A tryptophan, flanked by an alanine and a serine, sits where a loop meets a helix in the site studied here. The target is a DUF86 domain-containing protein from Chloroflexota, and the binder is an antibody Fv with a heavy and a light chain.

Target sequence: MTRGQQIYCRDILDRIRRIESYTSGGREAFIASELSQDGVIRSLEVIGEVVKRMDLSLLAQHPDIAWSDFAGFRDVLIHQYNNVRIDLVWRFAQEDLPALKQAVTALLRHLEDAADSSGALSDG

Starting design: VH: QVQLQQWGAGLLKPSETLSLTCAVYGGLVRRQSYSWIRQPPGKGLEWIGEINFLEITNYNPSLKSRVTMSVDTSKNQFSLKVSSVTAADTAVYFCARHLLSGQGPGVWGKGTTVTVSS VL: QSVLTQPPSASGTPGQRVSISCSGSSSNIGSSAVWWYQQLPGTAPKLLIFENNQRPSGVPDRFSGSKSGTSASLAISGLRSEDEADYYCAAFDKSDFMGVFGTGTKVTVL

This is the structural model for those sequences.
């Protein structure tokens, strides 16, 4: 249970790092690059699939994150693909992604600390 | 601890546009999904539409041609407009904030009574 | 246009168990989680059950939810007079790509 949840957290963090890379060239570069746009959108889809598999009790520790929107993102793209605005994707990457990254990092640390405690590790 | 406060004009004439606003306290509007829901007198709940954190909207098909939802992040508010109202639009209108743990409303506003004269 | 059907009423005496059915289709209850709302007279609805069977903080454990196939059920055990209210199920409908409410059930405590 806990080990699988740690893997999910690391998967999300890996995708966040990809989004950071795809947006590192600034807004104009991102708007001009369909490849970077598709990369960010795909990474959000993967995050959503992983969130569907995470324990609700863990997600509830961070009530300011729209977990259910992430979990449904792929379905939105299938049915609402014409409504995805690239300027809002950019805004998310700059303004909201840091909060997601912080929440998942904290969840991973929480899970790692719980596993260390059950393994009788002393770290103070 | 998130609270919603809603307001708007409560009495309208036919063909006017209904405009309601919902302010979010104790959280940021851009980080969650929201709904507008209405309840005609003596009747059940009707989902009008929802808007997510990317401002993607989904509207009840029976209302879709007349409904617009939007978010104002600078004021921490979201809003509903229903154009070309008739007496059938008379209802109590609720705004609601979705919870992280699912795809539905968790925190509700107190409601705004809207009457369309005939 | 509502696709979630509930009985219009249900009743019981204090202490009894009352169950409310919610019938949908493969596009909603069959593929999406079910939520339940309690609406006391003159008030806004209140979340009672989310994700089929989860209770938010503050909701007594005598309220329970279940889902099987394209149907869901809310059970109220140990019925109390304060449970007299309207109850609505809800689920996301993947065909309309939005939520849908049930028709509502008025629970009367005899």
């Amino acid at each position: 249970m806990t080990r699988g949840q740690q893997i999910y957290c690391r998967d999300i963090l890996d995708r966040i790092r990809r989004i950071e890379s795809y947006t590192s060239g600034g807004r104009e570069a991102f708007i001009a690059s369909e490849l970077s746009q598709d990369g960010v959108i795909r990474s959000l889809e993967v995050i959503g699939e992983v969130v569907k598999r995470m324990d609700l009790s863990l997600l509830a520790q961070h009530p300011d994150i729209a977990w259910s929107d992430f979990a449904g993102f792929r379905d939105v793209l299938i049915h609402q693909y014409n409504n995805v605005r690239i300027d809002l994707v950019w805004r998310f990457a700059q303004e909201d992604l840091p909060a997601l990254k912080q929440a998942v990092t904290a969840l991973l640390r929480h899970l790692e600390d719980a596993a260390d405690s059950s393994g009788a590790l002393s770290d103070g | 601890q998130v609270q919603l406060q809603q307001w708007g004009a409560g009495l309208l004439k036919p063909s006017e546009t209904l405009s309601l606003t919902c302010a979010v306290y104790g959280g940021l509007v851009r980080r969650q999904s929201y709904s507008w829901i209405r309840q005609p007198p003596g009747k059940g709940l009707e989902w009008i539409g929802e808007i997510n954190f990317l401002e993607i909207t989904n509207y009840n098909p029976s209302l879709k041609s007349r409904v617009t939802m939007s978010v104002d992040t600078s004021k921490n508010q979201f809003s509903l407009k229903v154009s070309s109202v008739t007496a059938a639009d008379t209802a109590v209108y609720f705004c609601a904030r979705h919870l992280l743990s699912g795809q539905g409303p968790g925190v509700w506003g107190k409601g705004t009574t809207v009457t369309v004269s005939s | 246009q509502s696709v979630l059907t509930q009985p219009p009423s249900a009743s019981g005496t204090p202490g009894q168990r009352v169950s409310i059915s919610c019938s949908g289709s493969s596009s909603n209850i069959g593929s999406s989680a079910v939520w339940w709302y309690q609406q006391l007279p003159g008030t806004a609805p209140k979340l009672l059950i989310f994700e089929n069977n989860q209770r938010p903080s503050g909701v007594p454990d005598r309220f329970s939810g279940s889902k099987s196939g394209t149907s869901a059920s809310l059970a109220i055990s140990g019925l109390r007079s304060e449970d007299e209210a309207d109850y609505y199920c809800a689920a996301f409908d993947k065909s309309d790509f939005m939520g849908v409410f049930g028709t509502g059930t008025k629970v009367t405590v005899l």

All structures and outcomes here are computed rather than measured, so real binding may differ. Numbering runs sequentially along each chain, following no antibody convention. Each mutant is made from, and compared with, the best design so far, called the parent.

## Mutant 1: heavy Leu100

This mutant has proline in place of heavy Leu100, in CDR-H3. The starting design cannot be placed reliably on the target, so the leucine's contacts are unknown. With this change, the parent is predicted to be far outperformed.

Heavy Pro100 rests against target Pro63, and its backbone hydrogen-bonds to the backbone of target Trp67 and Ser68. Proline restricts backbone rotation and probably holds the loop in a shape suited to this pairing. The mutant becomes the parent.

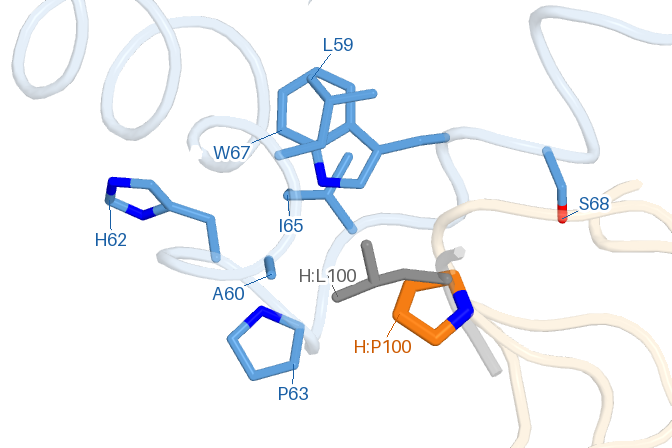
Proline (orange) in place of heavy Leu100 (gray), with target Pro63, Trp67 and Ser68 in blue. Here and below, any dashes link polar atoms that lie close in one sampled model; the text follows the consensus of the predictions, so the two can differ.

## Mutant 2: heavy Gln32

Phenylalanine goes in place of heavy Gln32, a CDR-H1 residue that touches target Ala66 and hydrogen-bonds to the backbone of target Pro63. The prediction reads as a probable gain in affinity.

The ring lies against target Asp64 and Ala66, while neighbouring heavy Arg31 gains contacts with target Glu95 and Asp96. A broad, rigid side chain may seat the loop better than flexible glutamine. The change is kept.

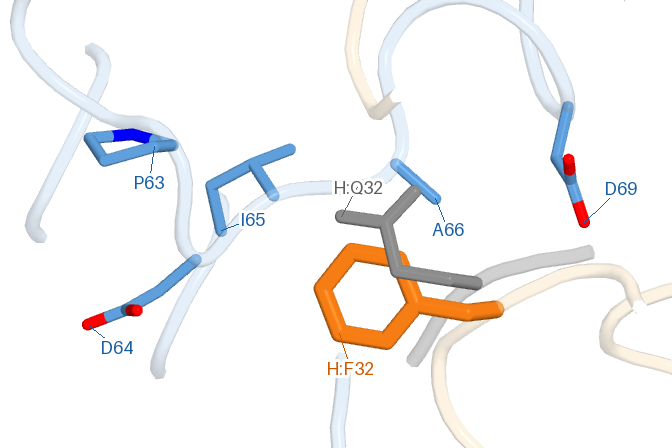
Phenylalanine in place of heavy Gln32, with target Pro63, Asp64 and Ala66.

## Mutant 3: heavy Ser33 and Phe53

Here aspartate stands in place of heavy Ser33, and isoleucine in place of heavy Phe53. Both old residues hydrogen-bond to target Asp69, the phenylalanine through its backbone, and its ring meets target Asp69, Phe70 and Phe92. In predicted binding, the advantage goes to the parent by a wide margin.

No reliable complex emerges. Aspartate may repel target Asp69, and isoleucine may fit the aromatic patch poorly, but the effects cannot be separated.

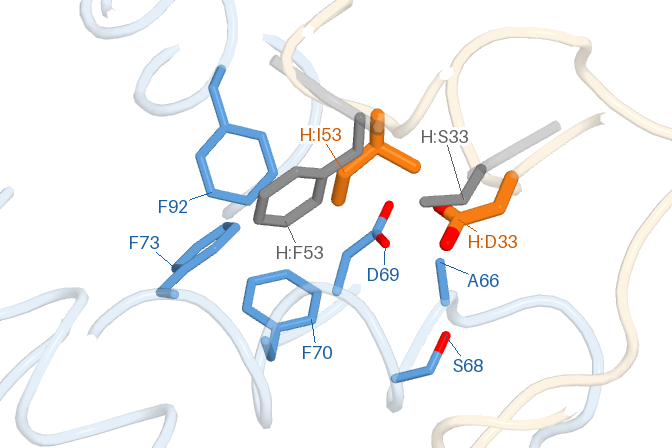
Isoleucine in place of heavy Phe53 and aspartate in place of heavy Ser33, with target Asp69, Phe70 and Phe92.

## Mutant 4: heavy Arg31

Glutamine goes in place of heavy Arg31, which forms a salt bridge with target Asp96 and hydrogen-bonds to the backbone of target Glu95. Modelled association is disfavored relative to the parent.

Glutamine manages only hydrogen bonding to target Asp96, suggesting that this acidic patch prefers a positive partner.

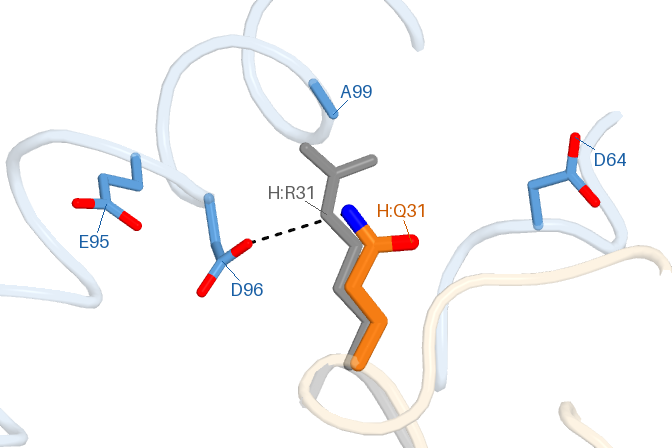
Glutamine in place of heavy Arg31, with target Glu95 and Asp96.

## Mutant 5: heavy Thr57 and Pro100

This mutant has methionine in place of heavy Thr57, whose backbone hydrogen-bonds to target Gln80, and isoleucine in place of heavy Pro100, which meets target Pro63, Trp67 and Ser68. If both changes are made, the parent is expected to be much the better binder.

The Fv no longer docks convincingly. Loss of proline's rigidity would agree with mutant 1, although methionine may contribute.

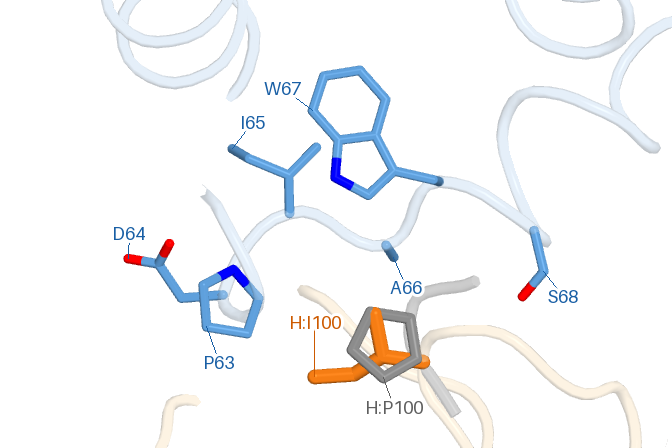
Isoleucine in place of heavy Pro100, with target Pro63, Trp67 and Ser68.

## Mutant 6: heavy Glu55

Valine stands in place of heavy Glu55, a CDR-H2 residue that forms salt bridges with target Arg85 and Arg91 and leans on target Leu88. The calculation points to a large loss in affinity.

The binder's placement becomes uncertain. Valine is short and uncharged, so the missing attraction to the arginines is a likely cause.

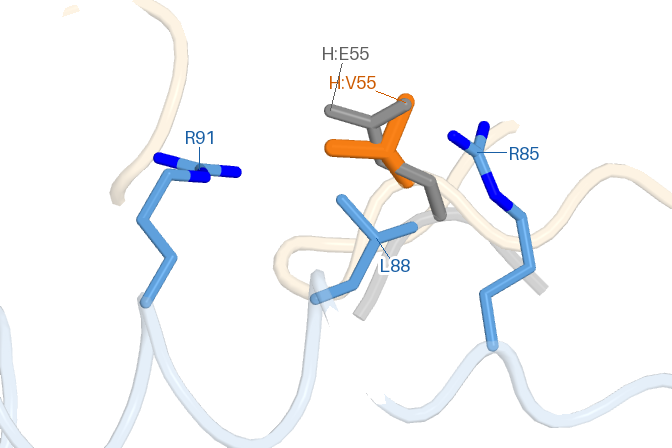
Valine in place of heavy Glu55, with target Arg85, Leu88 and Arg91.

## Mutant 7: heavy Arg31

Tyrosine goes in place of heavy Arg31, the partner of target Glu95 and Asp96. Between mutant and parent, computed binding strongly favors the parent.

No dependable binding geometry is found. Like glutamine, tyrosine removes the charge, and its bulky ring may also be harder to accommodate.

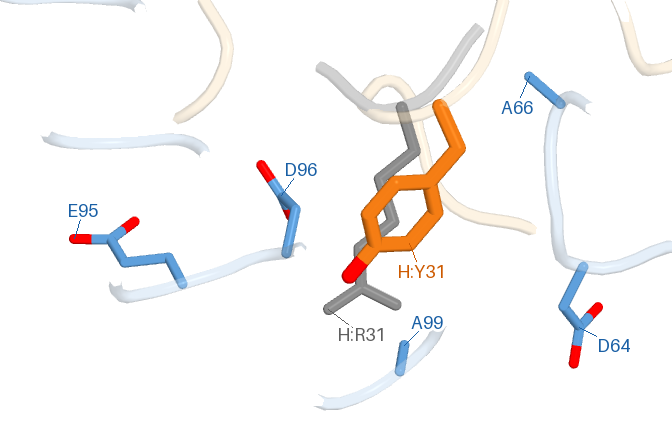
Tyrosine in place of heavy Arg31, overlaid on the parent's pose, with target Glu95, Asp96 and Ala99.

## Mutant 8: heavy Phe53 and Gln103

The changes are proline in place of heavy Phe53, which contacts target Asp69, Phe70 and Phe92, and glutamate in place of heavy Gln103, which grazes target Ser68. For this mutant, association is predicted to be less favorable than for the parent.

Proline touches target Asp69 and Phe73, while glutamate finds no lasting partner. Heavy Ser33 gains a backbone hydrogen bond to target Asp69, but heavy Thr57 releases target Gln80, and light Phe97 leaves target Asp75 and Val76. These scattered effects suggest that the Fv shifts.

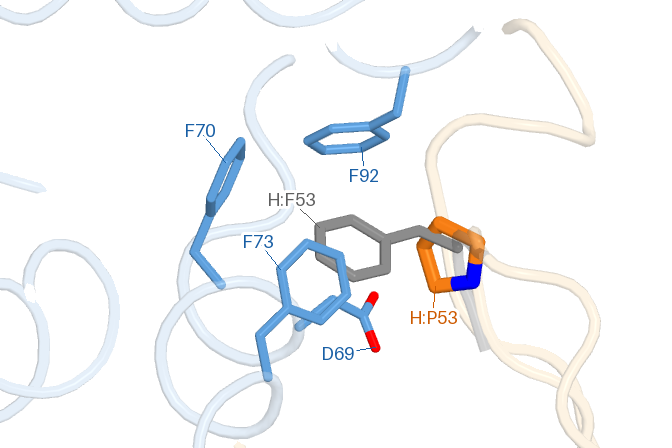
Proline in place of heavy Phe53, with target Asp69, Phe70, Phe73 and Phe92.

## Mutant 9: heavy Phe53 and light Glu51

Proline again stands in place of heavy Phe53 at the aromatic patch, now with glutamine in place of light Glu51, which has no stable target contact. With this pair, the parent is expected to remain the better binder.

Proline meets target Asp69 and Phe92, and glutamine reaches target Leu56. Despite gains elsewhere, heavy Thr57 and light Phe97 lose the same contacts as in mutant 8. The shared proline is the likely cause, though it is not tested alone.

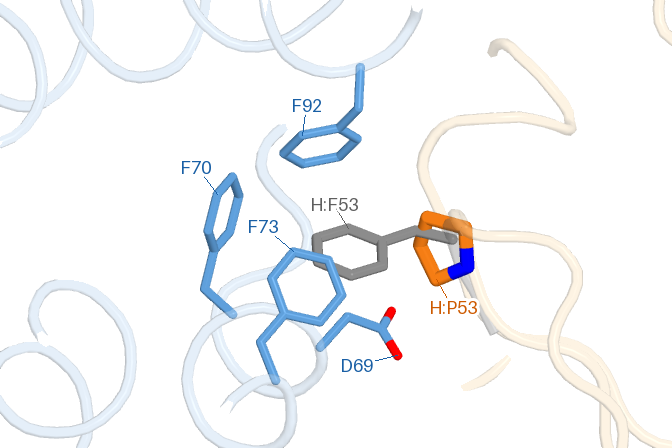
Proline in place of heavy Phe53, with target Asp69, Phe70 and Phe92.

## Mutant 10: heavy Glu55

Tyrosine goes in place of heavy Glu55, the partner of target Arg85, Leu88 and Arg91. The predicted result is a steep drop in affinity.

The complex cannot be modelled with confidence. Small valine and large tyrosine both fare badly, which suggests that charge matters more than size here.

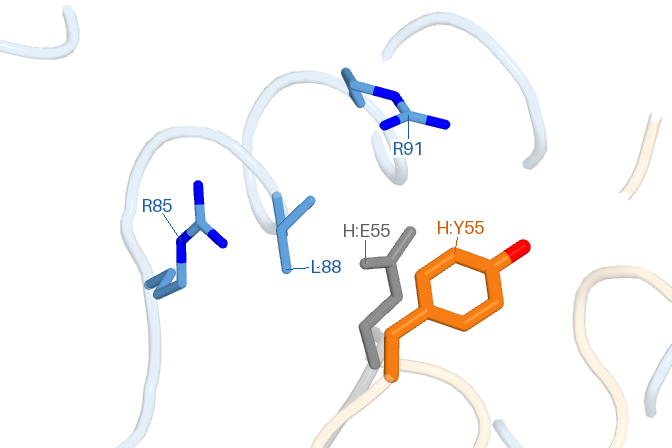
Tyrosine in place of heavy Glu55, with target Arg85, Leu88 and Arg91.

## Mutant 11: heavy Leu54 and Ser101

This mutant has isoleucine in place of heavy Leu54, which rests on target Phe73 and Phe92, and alanine in place of heavy Ser101, which brushes target Leu56, Leu59, Ala60, Trp67 and Ser68. In modelled binding, the parent holds a large advantage.

No trustworthy pose remains. Isoleucine branches closer to the backbone and may fit poorly, but the contacts do not explain so large an effect or show which change causes it.

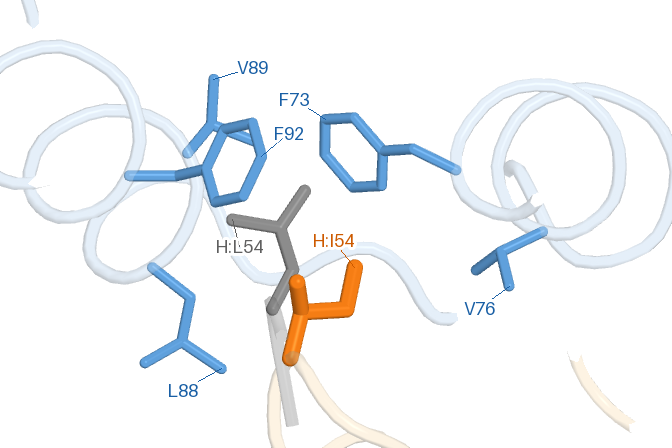
Isoleucine in place of heavy Leu54, with target Phe73, Leu88 and Phe92.

## Mutant 12: heavy His98 and Ser101

Lysine goes in place of heavy His98, which has no consistent target partner, and leucine in place of heavy Ser101, which only skims the surface around target Trp67. Predicted association is favored over that of the parent.

Lysine touches target Ser68 and forms a salt bridge with target Asp69, while leucine nestles against target Leu59, Ala60 and Trp67. Other contacts rearrange: heavy Phe53, for example, gains target Phe73 as heavy Leu54 loses target Phe92. Charge pairing, better nonpolar packing or both could explain the gain. Both changes pass into the new parent.

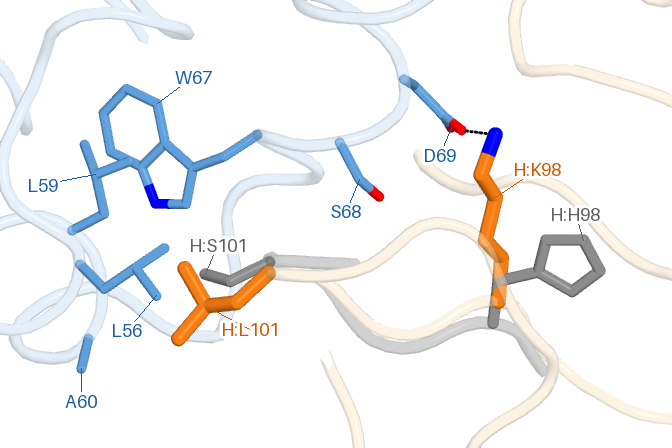
Leucine in place of heavy Ser101 and lysine in place of heavy His98, with target Leu59, Trp67 and Asp69.

## Mutant 13: heavy Arg30

Glycine stands in place of heavy Arg30, which forms salt bridges with target Glu95 and Asp96 but lies against the similarly charged target Arg91. If this change is made, the parent is predicted to bind better.

Glycine scarcely reaches target Asp96. The lost attraction apparently outweighs any relief from repulsion, and glycine may also loosen the loop.

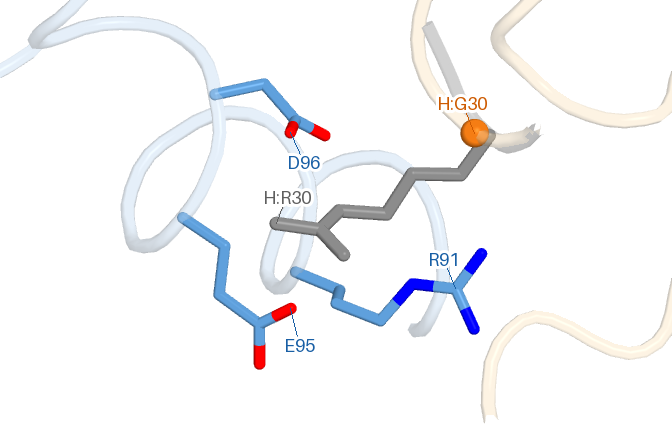
Glycine in place of heavy Arg30, with target Arg91, Glu95 and Asp96.

## Mutant 14: heavy Leu101

Tyrosine goes in place of heavy Leu101, which covers target Leu59, Ala60 and Trp67. The prediction suggests no real difference in affinity.

The ring trades target Trp67 for Pro63. Heavy Lys98 loses its salt bridge to target Asp69, while heavy Phe53 regains a backbone hydrogen bond there. These exchanges may cancel, and the parent keeps leucine.

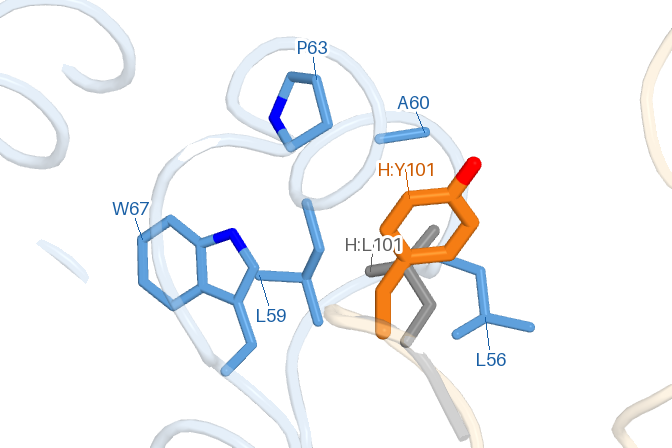
Tyrosine in place of heavy Leu101, with target Leu59, Ala60, Pro63 and Trp67.

## Mutant 15: light Phe97

Histidine stands in place of light Phe97, a CDR-L3 residue lying against target Asp75, Val76 and His79. In computed binding, mutant and parent roughly tie.

Histidine retains only the contact with target His79, so the rest of this packing may contribute little. The parent is unchanged.

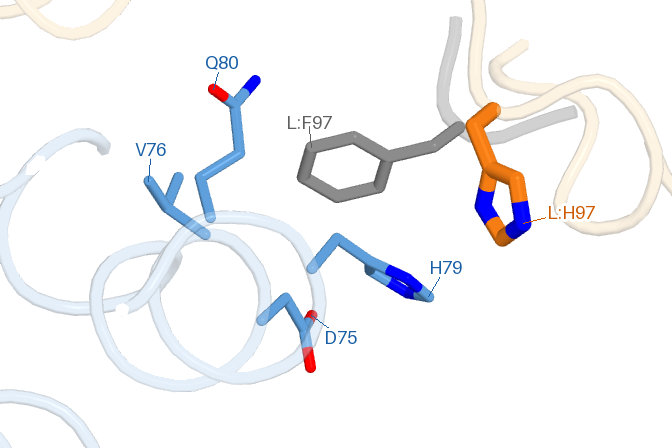
Histidine in place of light Phe97, with target Asp75, Val76 and His79.

## Mutant 16: heavy Arg30 and Arg31

This mutant has lysine in place of heavy Arg30 and histidine in place of heavy Arg31. Both arginines engage target Glu95 and Asp96. Association is predicted to be strongly disfavored relative to the parent.

Lysine keeps a salt bridge to target Glu95, and histidine hydrogen-bonds to target Asp96, but neither forms a salt bridge with that aspartate. Histidine is mostly neutral and lysine lacks arginine's broad charged group, so either change may contribute.

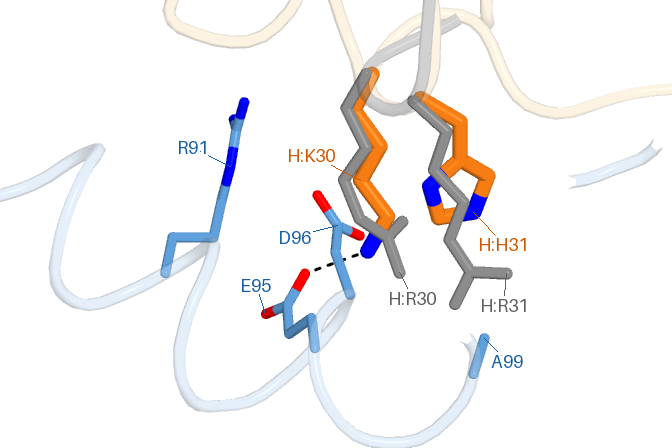
Histidine in place of heavy Arg31 and lysine in place of heavy Arg30, with target Arg91, Glu95 and Asp96.

## What the target wants

The best design overall is mutant 12, which is predicted to bind far better than the start and has a confidently modelled interface. It carries forward heavy Phe32, Lys98, Pro100 and Leu101.

Final design: VH: QVQLQQWGAGLLKPSETLSLTCAVYGGLVRRFSYSWIRQPPGKGLEWIGEINFLEITNYNPSLKSRVTMSVDTSKNQFSLKVSSVTAADTAVYFCARKLPLGQGPGVWGKGTTVTVSS VL: QSVLTQPPSASGTPGQRVSISCSGSSSNIGSSAVWWYQQLPGTAPKLLIFENNQRPSGVPDRFSGSKSGTSASLAISGLRSEDEADYYCAAFDKSDFMGVFGTGTKVTVL

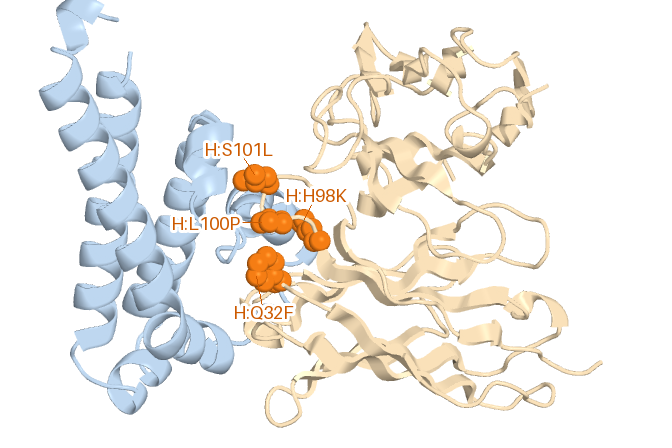
The whole final complex, with the target pale blue, the binder pale orange and side chains that differ from the start as orange spheres.

The predictions favor an interface carried by the heavy chain. Proline at heavy 100 supports backbone pairing with target Trp67 and Ser68, and phenylalanine at heavy 32 covers the adjoining target loop. Charges are best matched locally, with arginines at heavy 30 and 31 facing target Glu95 and Asp96, and glutamate at heavy 55 facing target Arg85 and Arg91. Lysine at heavy 98 is favored together with a large side chain, leucine or tyrosine, at heavy 101. Light 97 accepts either phenylalanine or histidine.

The predictions argue against neutralizing heavy 30, 31 or 55. On the less direct evidence of paired changes, they also favor keeping heavy Phe53 and Leu54 on the hydrophobic patch around target Phe73, and avoiding proline at heavy 53, isoleucine at heavy 53, 54 or 100, and an acidic side chain at heavy 33, beside target Asp69.